# Side-chain swaps in a minibinder against the toxin CcdB

The target is the bacterial toxin CcdB: MARFDVYANPGNHAATTPYLLDVQSDLLNGLDSRMVIPLRSLKHFPKVKLSTQLTPIFTIEGEKYLLETPKMGAIPLRVLKSHVTSLAQAQDQITAAMDFLFQGY

The starting minibinder is: SDEVKEKFKAFSDRFKAFLAELGGISDKMKEAVAGEFNLAEAVINHAEKPDEYLSDLEVLDMFMSMLLKKADPSQKEALEAAQAEFRELFLN

A model of the two together, with the target as the first chain:
């Protein structure tokens, strides 16, 4: 379990939001919850202008997903079971989106 | 429903035009808010039930509240009226 790991969404919206991005510091891995941001599938929205600094787009397994930063929330650690990949290589974009959410710049 | 889709598009188009003219709001923040309206419209157009886009509407309401705190005082009354209209049409 590492910051910027991507998990399958166990919730009831998995068809539209199939992944959760773990954004919690590795220093806090001992907690029983993780702060996550949903990744929304763009399969149905190919021509909508959606990418902003707040909501960047990432490719996972050849498909595009929007980081829905304003929908960040805590999820119980026990439901994060299906590891998919890591977005650690995109950490600068992810942290910029989070900084924008909290600081406005 | 087609009524919600039409009402949201009309509101979104008007609000984005108003947003472009807001003082005291950075271009990056205007882009982010406009992007949230574009996402919400796309989600509403594909939704089968209202609960599929409720969270997207709540995000928009949050951003309008933030804009009220930051916008030029001369534009706050218009922004308050727009948020009240949004709540009546979509969060009622």
């Amino acid at each position: 379990m590492a910051r910027f790991d991507v998990y399958a969404n166990p919730g009831n919206h998995a068809a539209t939001t199939p992944y959760l991005l773990d954004v919690q510091s590795d220093l806090l891995n001992g907690l029983d919850s993780r702060m996550v941001i949903p990744l929304r599938s763009l399969k149905h929205f190919p021509k909508v202008k959606l990418s902003t600094q707040l909501t960047p787009i990432f490719t996972i397994e050849g498909e595009k997903y929007l980081l829905e930063t304003p929908k960040m929330g805590a999820i119980p650690l026990r439901v994060l079971k299906s590891h998919v990949t890591s977005l650690a290589q995109a950490q600068d974009q992810i942290t910029a989106a989070m900084d924008f959410l909290f600081q406005g710049y | 429903s087609d009524e919600v889709k039409e009402k949201f598009k009309a509101f979104s188009d008007r609000f984005k035009a108003f947003l472009a003219e807001l003082g005291g709001i950075s271009d990056k923040m205007k882009e982010a808010v406009a992007g949230e309206f574009n996402l919400a419209e796309a989600v509403i157009n594909h939704a089968e039930k209202p609960d599929e886009y409720l969270s997207d509407l709540e995000v928009l309401d949050m951003f309008m509240s933030m804009l009220l705190k930051k916008a030029d005082p001369s534009q706050k009354e218009a922004l308050e009226a727009a948020q009240a209209e949004f709540r009546e049409l979509f969060l009622n």

All structures here are computed, and each verdict on binding is a prediction drawn from them, not a measurement.

## 1. A32Q and F63Y

Predicted binding deteriorates after A32Q and F63Y, so the starting design remains the parent, the best design so far. In the binder's second helix, Ala32 rests against target Leu54 and Phe100. Gln32 keeps these contacts and adds hydrogen bonds to Ser51, Leu54 and Thr55, but binder Lys28 loses Phe100. In the third helix, Tyr63 meets target Leu54 and Pro70 just as Phe63 does. Larger, more polar groups may suit this hydrophobic surface poorly despite the new bonds, although neither swap can be blamed individually.

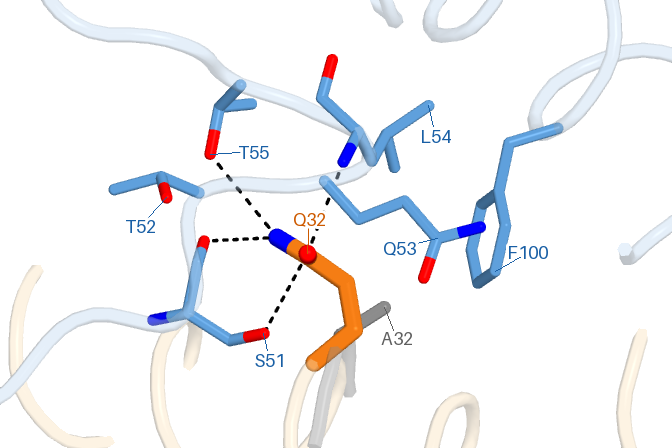
A32Q beside target Ser51, Leu54, Thr55 and Phe100, with the old side chain gray, the new one orange and target residues blue. These views use one predicted model apiece and draw its polar contacts as dashes; only those that persist from model to model count as bonds in the text.

## 2. L39N and D56S

If L39N and D56S are applied, predicted binding drops sharply, and the binder cannot be placed reliably. In the parent, Leu39 of the second helix lies against target Leu50 and Leu66. Asp56 of the third forms salt bridges with target Arg40 and Lys71, though it also sits near the like-charged Glu68. Asparagine is a poor partner for leucines, and serine is short and uncharged, so the variant probably weakens both sites.

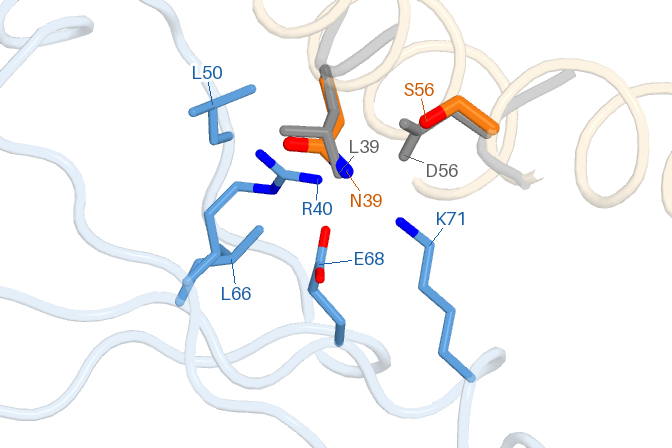
L39N and D56S laid onto the parent's pose, with target Arg40, Leu50, Leu66, Glu68 and Lys71.

## 3. M29S, E31R, L39I and V59I

Comparing M29S, E31R, L39I and V59I with the parent, the predicted advantage goes to the parent. Binder Met29 covers target Phe100, which the short Ser29 only grazes. Ile39 retains target Leu66 but exchanges Leu50 for Thr55. Arg31 is as peripheral as Glu31, Ile59 keeps the valine's contacts with target Pro70 and Lys71, and binder Lys28 gains Gln53. Reduced hydrophobic contact at positions 29 and 39 is a plausible cause.

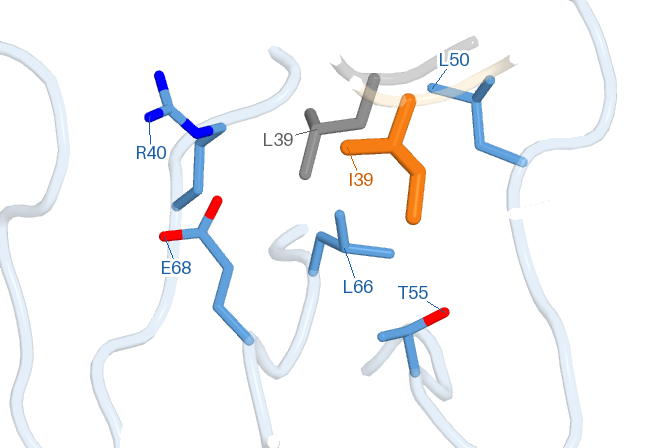
L39I with target Arg40, Leu50, Thr55, Leu66 and Glu68.

## 4. E6V and H46Q

E6V and H46Q together make the binder superior to the parent in predicted binding, and both are carried forward. Position 6, in the first helix, has no lasting contact with the target as either residue. In the second helix, His46 leans on target His44 and Phe45. Gln46 stays against Phe45 and forms a hydrogen bond with the backbone of His44. A flexible amide is well suited to reaching a loop's backbone, making this the likelier source of the gain, though the swaps are not tested apart.

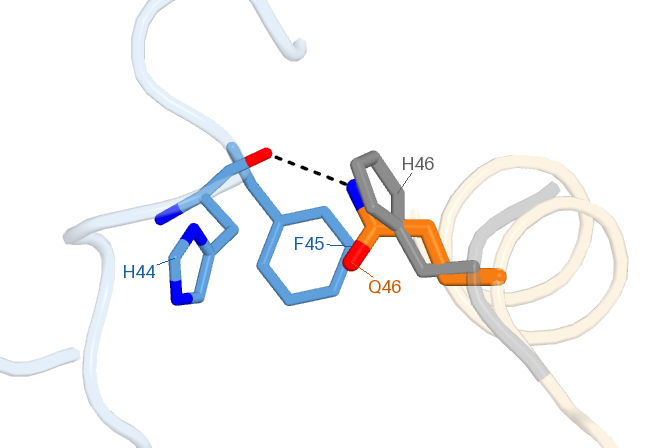
H46Q next to target His44 and Phe45.

## 5. E31D, A32P, N38G and S55K

After E31D, A32P, N38G and S55K, modelled binding deteriorates severely, and no dependable complex emerges. The parent's Glu31 only brushes target Ser51, but Ala32 lies against Leu54 and Phe100, Asn38 hydrogen-bonds to the Lys49 backbone, and Ser55 to Lys71. Proline and glycine both tend to destabilize helices, and here they enter the same contact helix. Lys55 would also bring positive charge near target Lys71. Any of these could contribute.

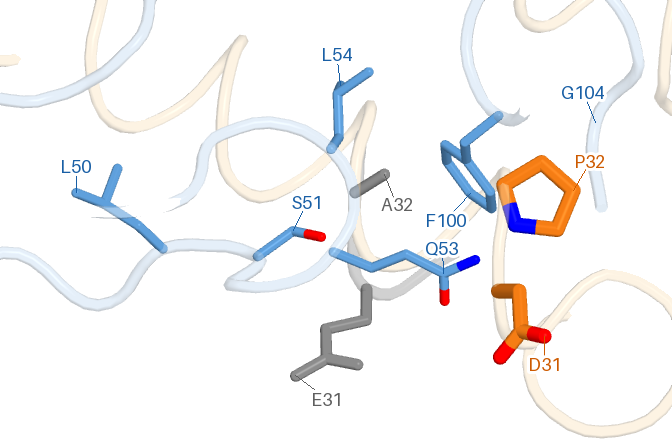
A32P and E31D laid onto the parent's pose, with target Leu50, Ser51, Leu54 and Phe100.

## 6. L39A and A42E

With L39A and A42E, binding is expected to fall steeply, and the binder's placement becomes uncertain. The parent's Leu39 contacts target Leu66, and Ala42, one turn along, sits against target Phe45. Alanine at 39 removes most of a hydrophobic side chain, while glutamate at 42 puts bulk and charge beside an aromatic ring. Both presumably spoil the nonpolar fit.

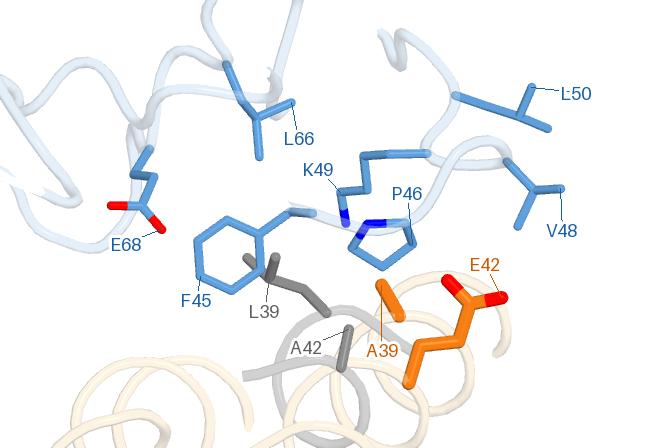
L39A and A42E with target Phe45, Val48, Leu50 and Leu66.

## 7. E36Q and F63N

Between the variant bearing E36Q and F63N and its parent, the prediction favors the parent by a wide margin. Gln36, in the second helix, rests on target Leu54 as Glu36 does. Asn63, however, gives up the phenylalanine's contacts with target Leu54 and Pro70, and binder Lys28 loses Phe100. The missing aromatic ring is the chief suspect, since a small amide cannot cover the same nonpolar surface.

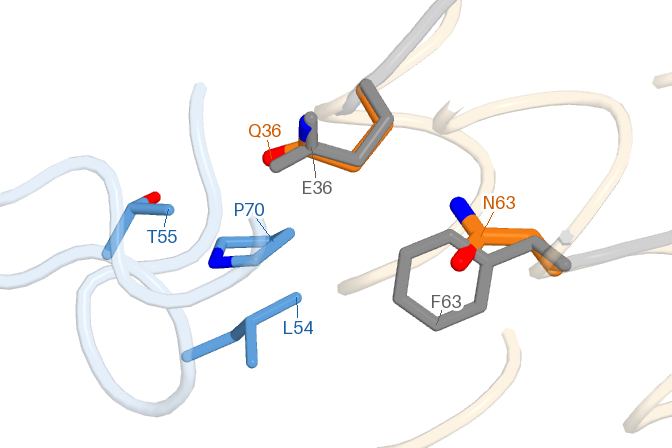
E36Q and F63N with target Leu54, Thr55 and Pro70.

## 8. E36Q and E88Q

In terms of predicted binding, E36Q with E88Q outperforms the parent, and this variant takes its place. Gln36 again keeps its contact with target Leu54, while position 88, in the fourth helix, has no persistent target contact before or after. A neutral amide may be easier than a carboxylate to hold against leucine, but the contacts do not show which swap helps. The result does strengthen the case that F63N causes the loss in variant 7.

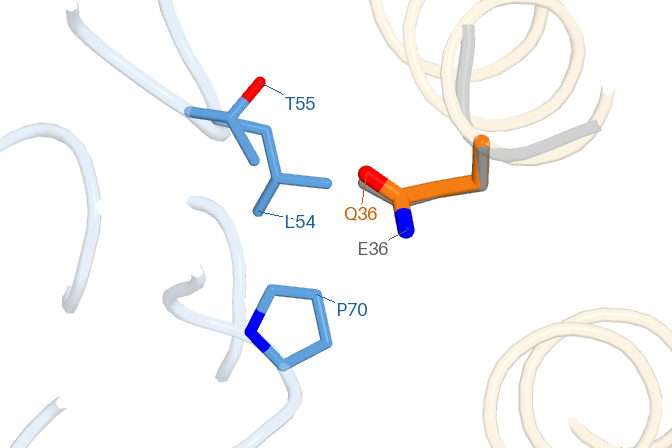
E36Q with target Leu54, Thr55 and Pro70.

## 9. K28D and V43W

Computed binding worsens after K28D and V43W. In the second helix, Asp28 still touches target Phe100, as Lys28 does. Trp43 keeps the valine's contact with target Phe45 and extends to Arg40, while binder Leu39 picks up Leu50. These added contacts do not explain the loss. The bulky indole may fit awkwardly, or aspartate may be a poorer neighbor for Phe100 than lysine with its long aliphatic stem.

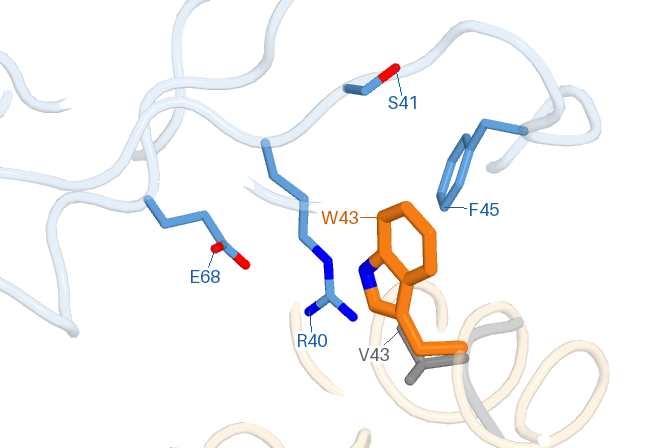
V43W with target Arg40, Ser41, Phe45 and Glu68.

## 10. Q46I

If Q46I is applied alone, predicted binding goes down. Binder Ile46 still contacts target Phe45, but its hydrocarbon side chain cannot reproduce the glutamine's hydrogen bond to the His44 backbone. Together with variant 4, this suggests that the position benefits from a polar group able to reach that backbone.

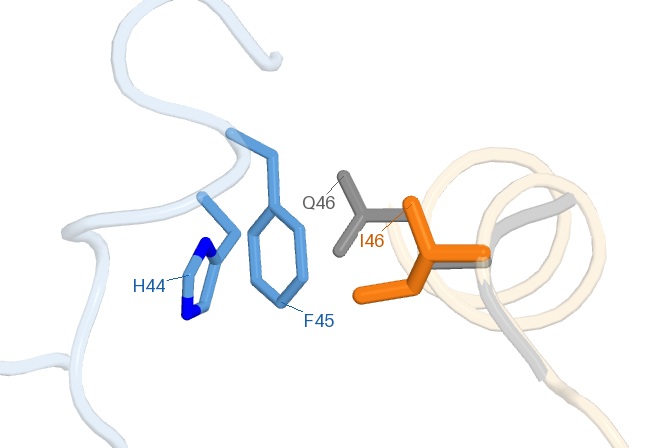
Q46I next to target His44 and Phe45.

## 11. M29R

Set against the parent, M29R has the predicted advantage and is carried forward. Binder Met29 lies against target Phe100 and Gly104, near the target's C-terminus. Arg29 preserves both contacts and adds hydrogen bonds to the backbone of each. Arginine probably succeeds because its long stem substitutes for methionine while its guanidinium group donates to carbonyl oxygens. These bonds do not persist in later models, so that explanation is tentative.

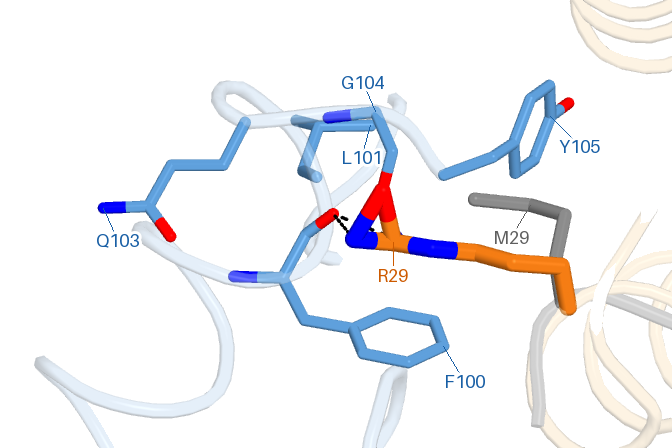
M29R with target Phe100, Leu101, Gln103, Gly104 and Tyr105.

## 12. Q36T and L39N

Q36T and L39N leave the binder far inferior to the parent in modelled binding. Thr36 loses target Leu54, and Asn39 leaves Leu66 to touch Val48 and hydrogen-bond to the Leu50 backbone. The whole binder shifts. Its Gln46 and Glu52 find new partners, but Ala32 loses target Leu54, Asn38 its bond to Lys49, and Ala42 its contact with Phe45. As in variant 2, which shares L39N, the result suggests that Leu39 helps seat the second helix.

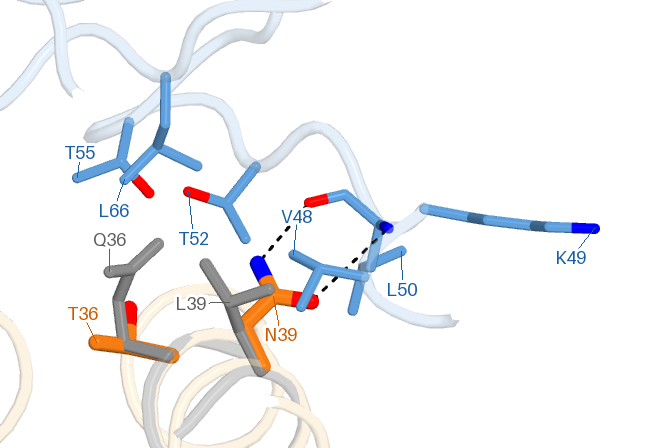
L39N and Q36T with target Val48, Lys49, Leu50, Thr52, Thr55 and Leu66, the old binder laid onto the new pose.

## 13. D56Y, E77A, A82M and F86H

Predicted binding improves after D56Y, E77A, A82M and F86H, and all four enter the parent. The last three lie in the fourth helix, without sustained target contact. Tyr56 replaces the aspartate's salt bridges with hydrogen bonds to target Arg40, Glu68 and Lys71, and lies against the latter two. Binder Leu39 gains Phe45, while Val59 loses Lys71. A neutral hydroxyl that can both donate and accept suits this mixed-charge cluster and removes the repulsion from Glu68. D56Y is therefore the probable contributor, though it is not isolated.

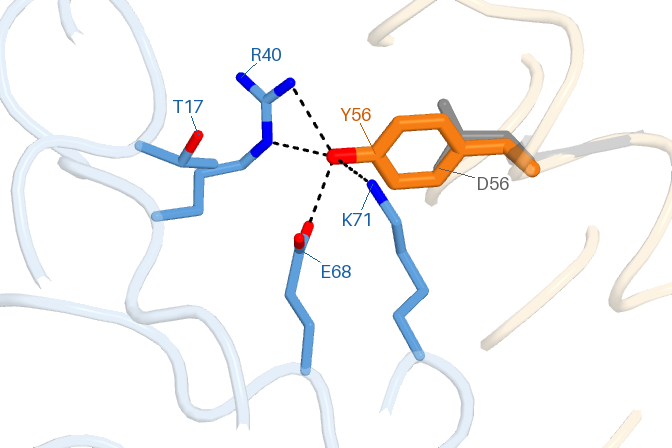
D56Y among target Thr17, Arg40, Glu68 and Lys71.

## 14. E31M

With E31M alone, computed binding falls sharply, and the model no longer settles on a trustworthy arrangement. The parent's Glu31 merely skims target Leu50 and Ser51, so its contacts do not account for a loss this large. A side chain at the rim can evidently matter to the prediction while making little direct contact.

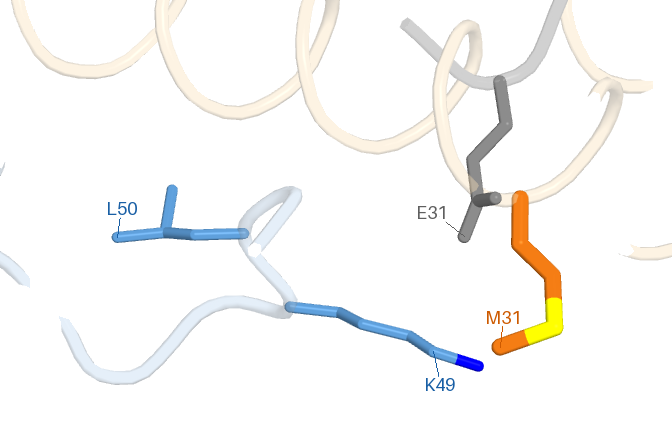
E31M near target Lys49 and Leu50.

## 15. R29E, E31L, Q36K and A42S

For R29E, E31L, Q36K and A42S against the parent, the prediction strongly favors the parent, and the variant has no reliable docking position. R29E reverses the charge beside target Gly104, Q36K introduces one beside Leu54, and A42S places a hydroxyl by Phe45. E31L resembles the swap in variant 14 and might be damaging by itself, but the effects cannot be separated.

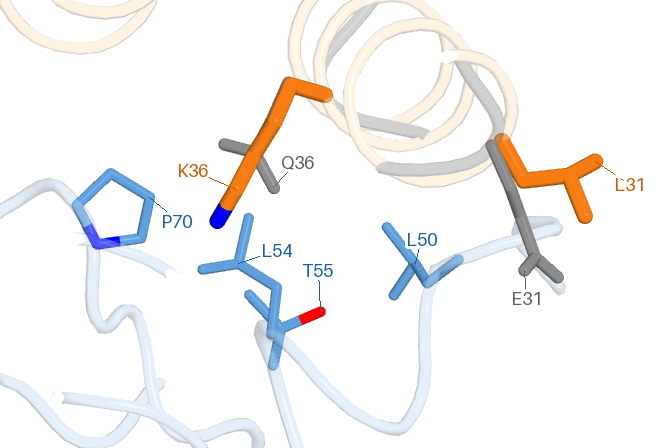
Q36K and E31L laid onto the parent's pose, with target Leu50, Leu54, Thr55 and Pro70.

## 16. Q36N and V59D

Q36N and V59D are expected to make the binder inferior to the parent. The shorter Asn36 scarcely reaches target Leu54. Asp59 trades the valine's contact with target Pro70 for a salt bridge to Lys71, which also gains a hydrogen bond from the backbone of binder Ser55. The new polar interactions apparently do not repay the lost nonpolar contact.

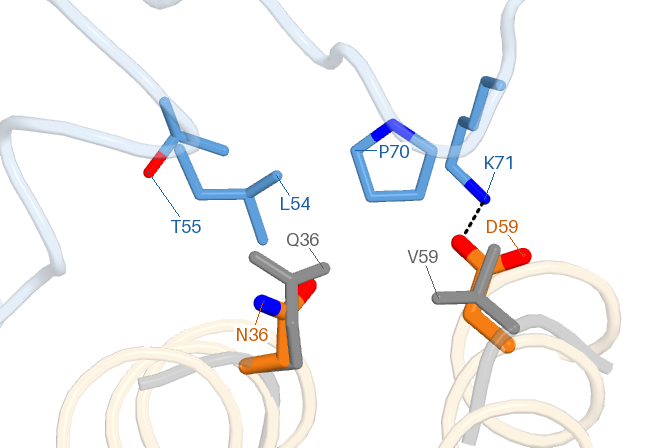
Q36N and V59D with target Leu54, Thr55, Pro70 and Lys71.

## What CcdB asks of a binder

The best design is variant 13, which has a confidently modelled interface and far better predicted binding than the start. It carries E6V, M29R, E36Q, H46Q, D56Y, E77A, A82M, F86H and E88Q.

Its sequence is: SDEVKVKFKAFSDRFKAFLAELGGISDKRKEAVAGQFNLAEAVINQAEKPDEYLSYLEVLDMFMSMLLKKADPSQKAALEAMQAEHRQLFLN

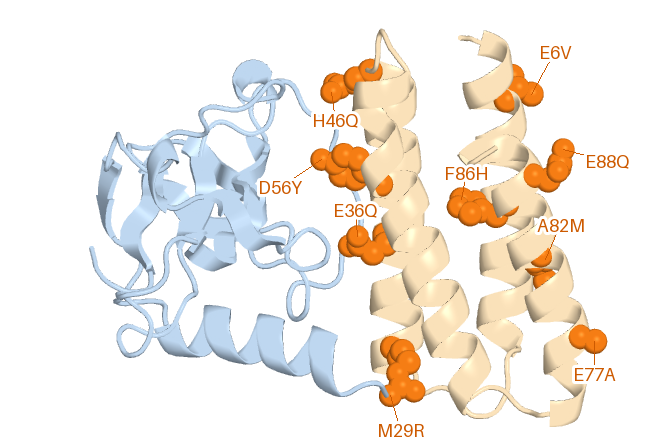
The final complex, with the target pale blue, the binder pale orange and side chains that differ from the start as orange spheres.

The predictions favor a nonpolar center built from the binder's second and third helices. Leu39 meets target Phe45 and Leu66, and Phe63 covers Leu54, Pro70 and Leu101. Compact side chains complete the fit: Ala32 against target Leu54 and Phe100, Ala42 and Val43 against Phe45, and Val59 against Pro70.

Around this center, the models favor polar side chains with enough reach: Arg29 at target Gly104, Gln36 on Leu54, Gln46 at the His44 backbone, and Tyr56 among Arg40, Glu68 and Lys71. The binder also retains hydrogen bonds from Asn38 to target Lys49 and from Ser55 to Lys71, along with Lys28 against Phe100 and Lys70 against Tyr105. Glu31 is best kept, although the reason is unclear.

The predictions argue against small or polar replacements at 39 and 63, shorter side chains at 36, extra bulk or charge at the compact positions, and helix breakers in the second helix. Most of these cautions rest on combined swaps. Across the variants, new hydrogen bonds and salt bridges appear to pay only when the nonpolar fit is preserved.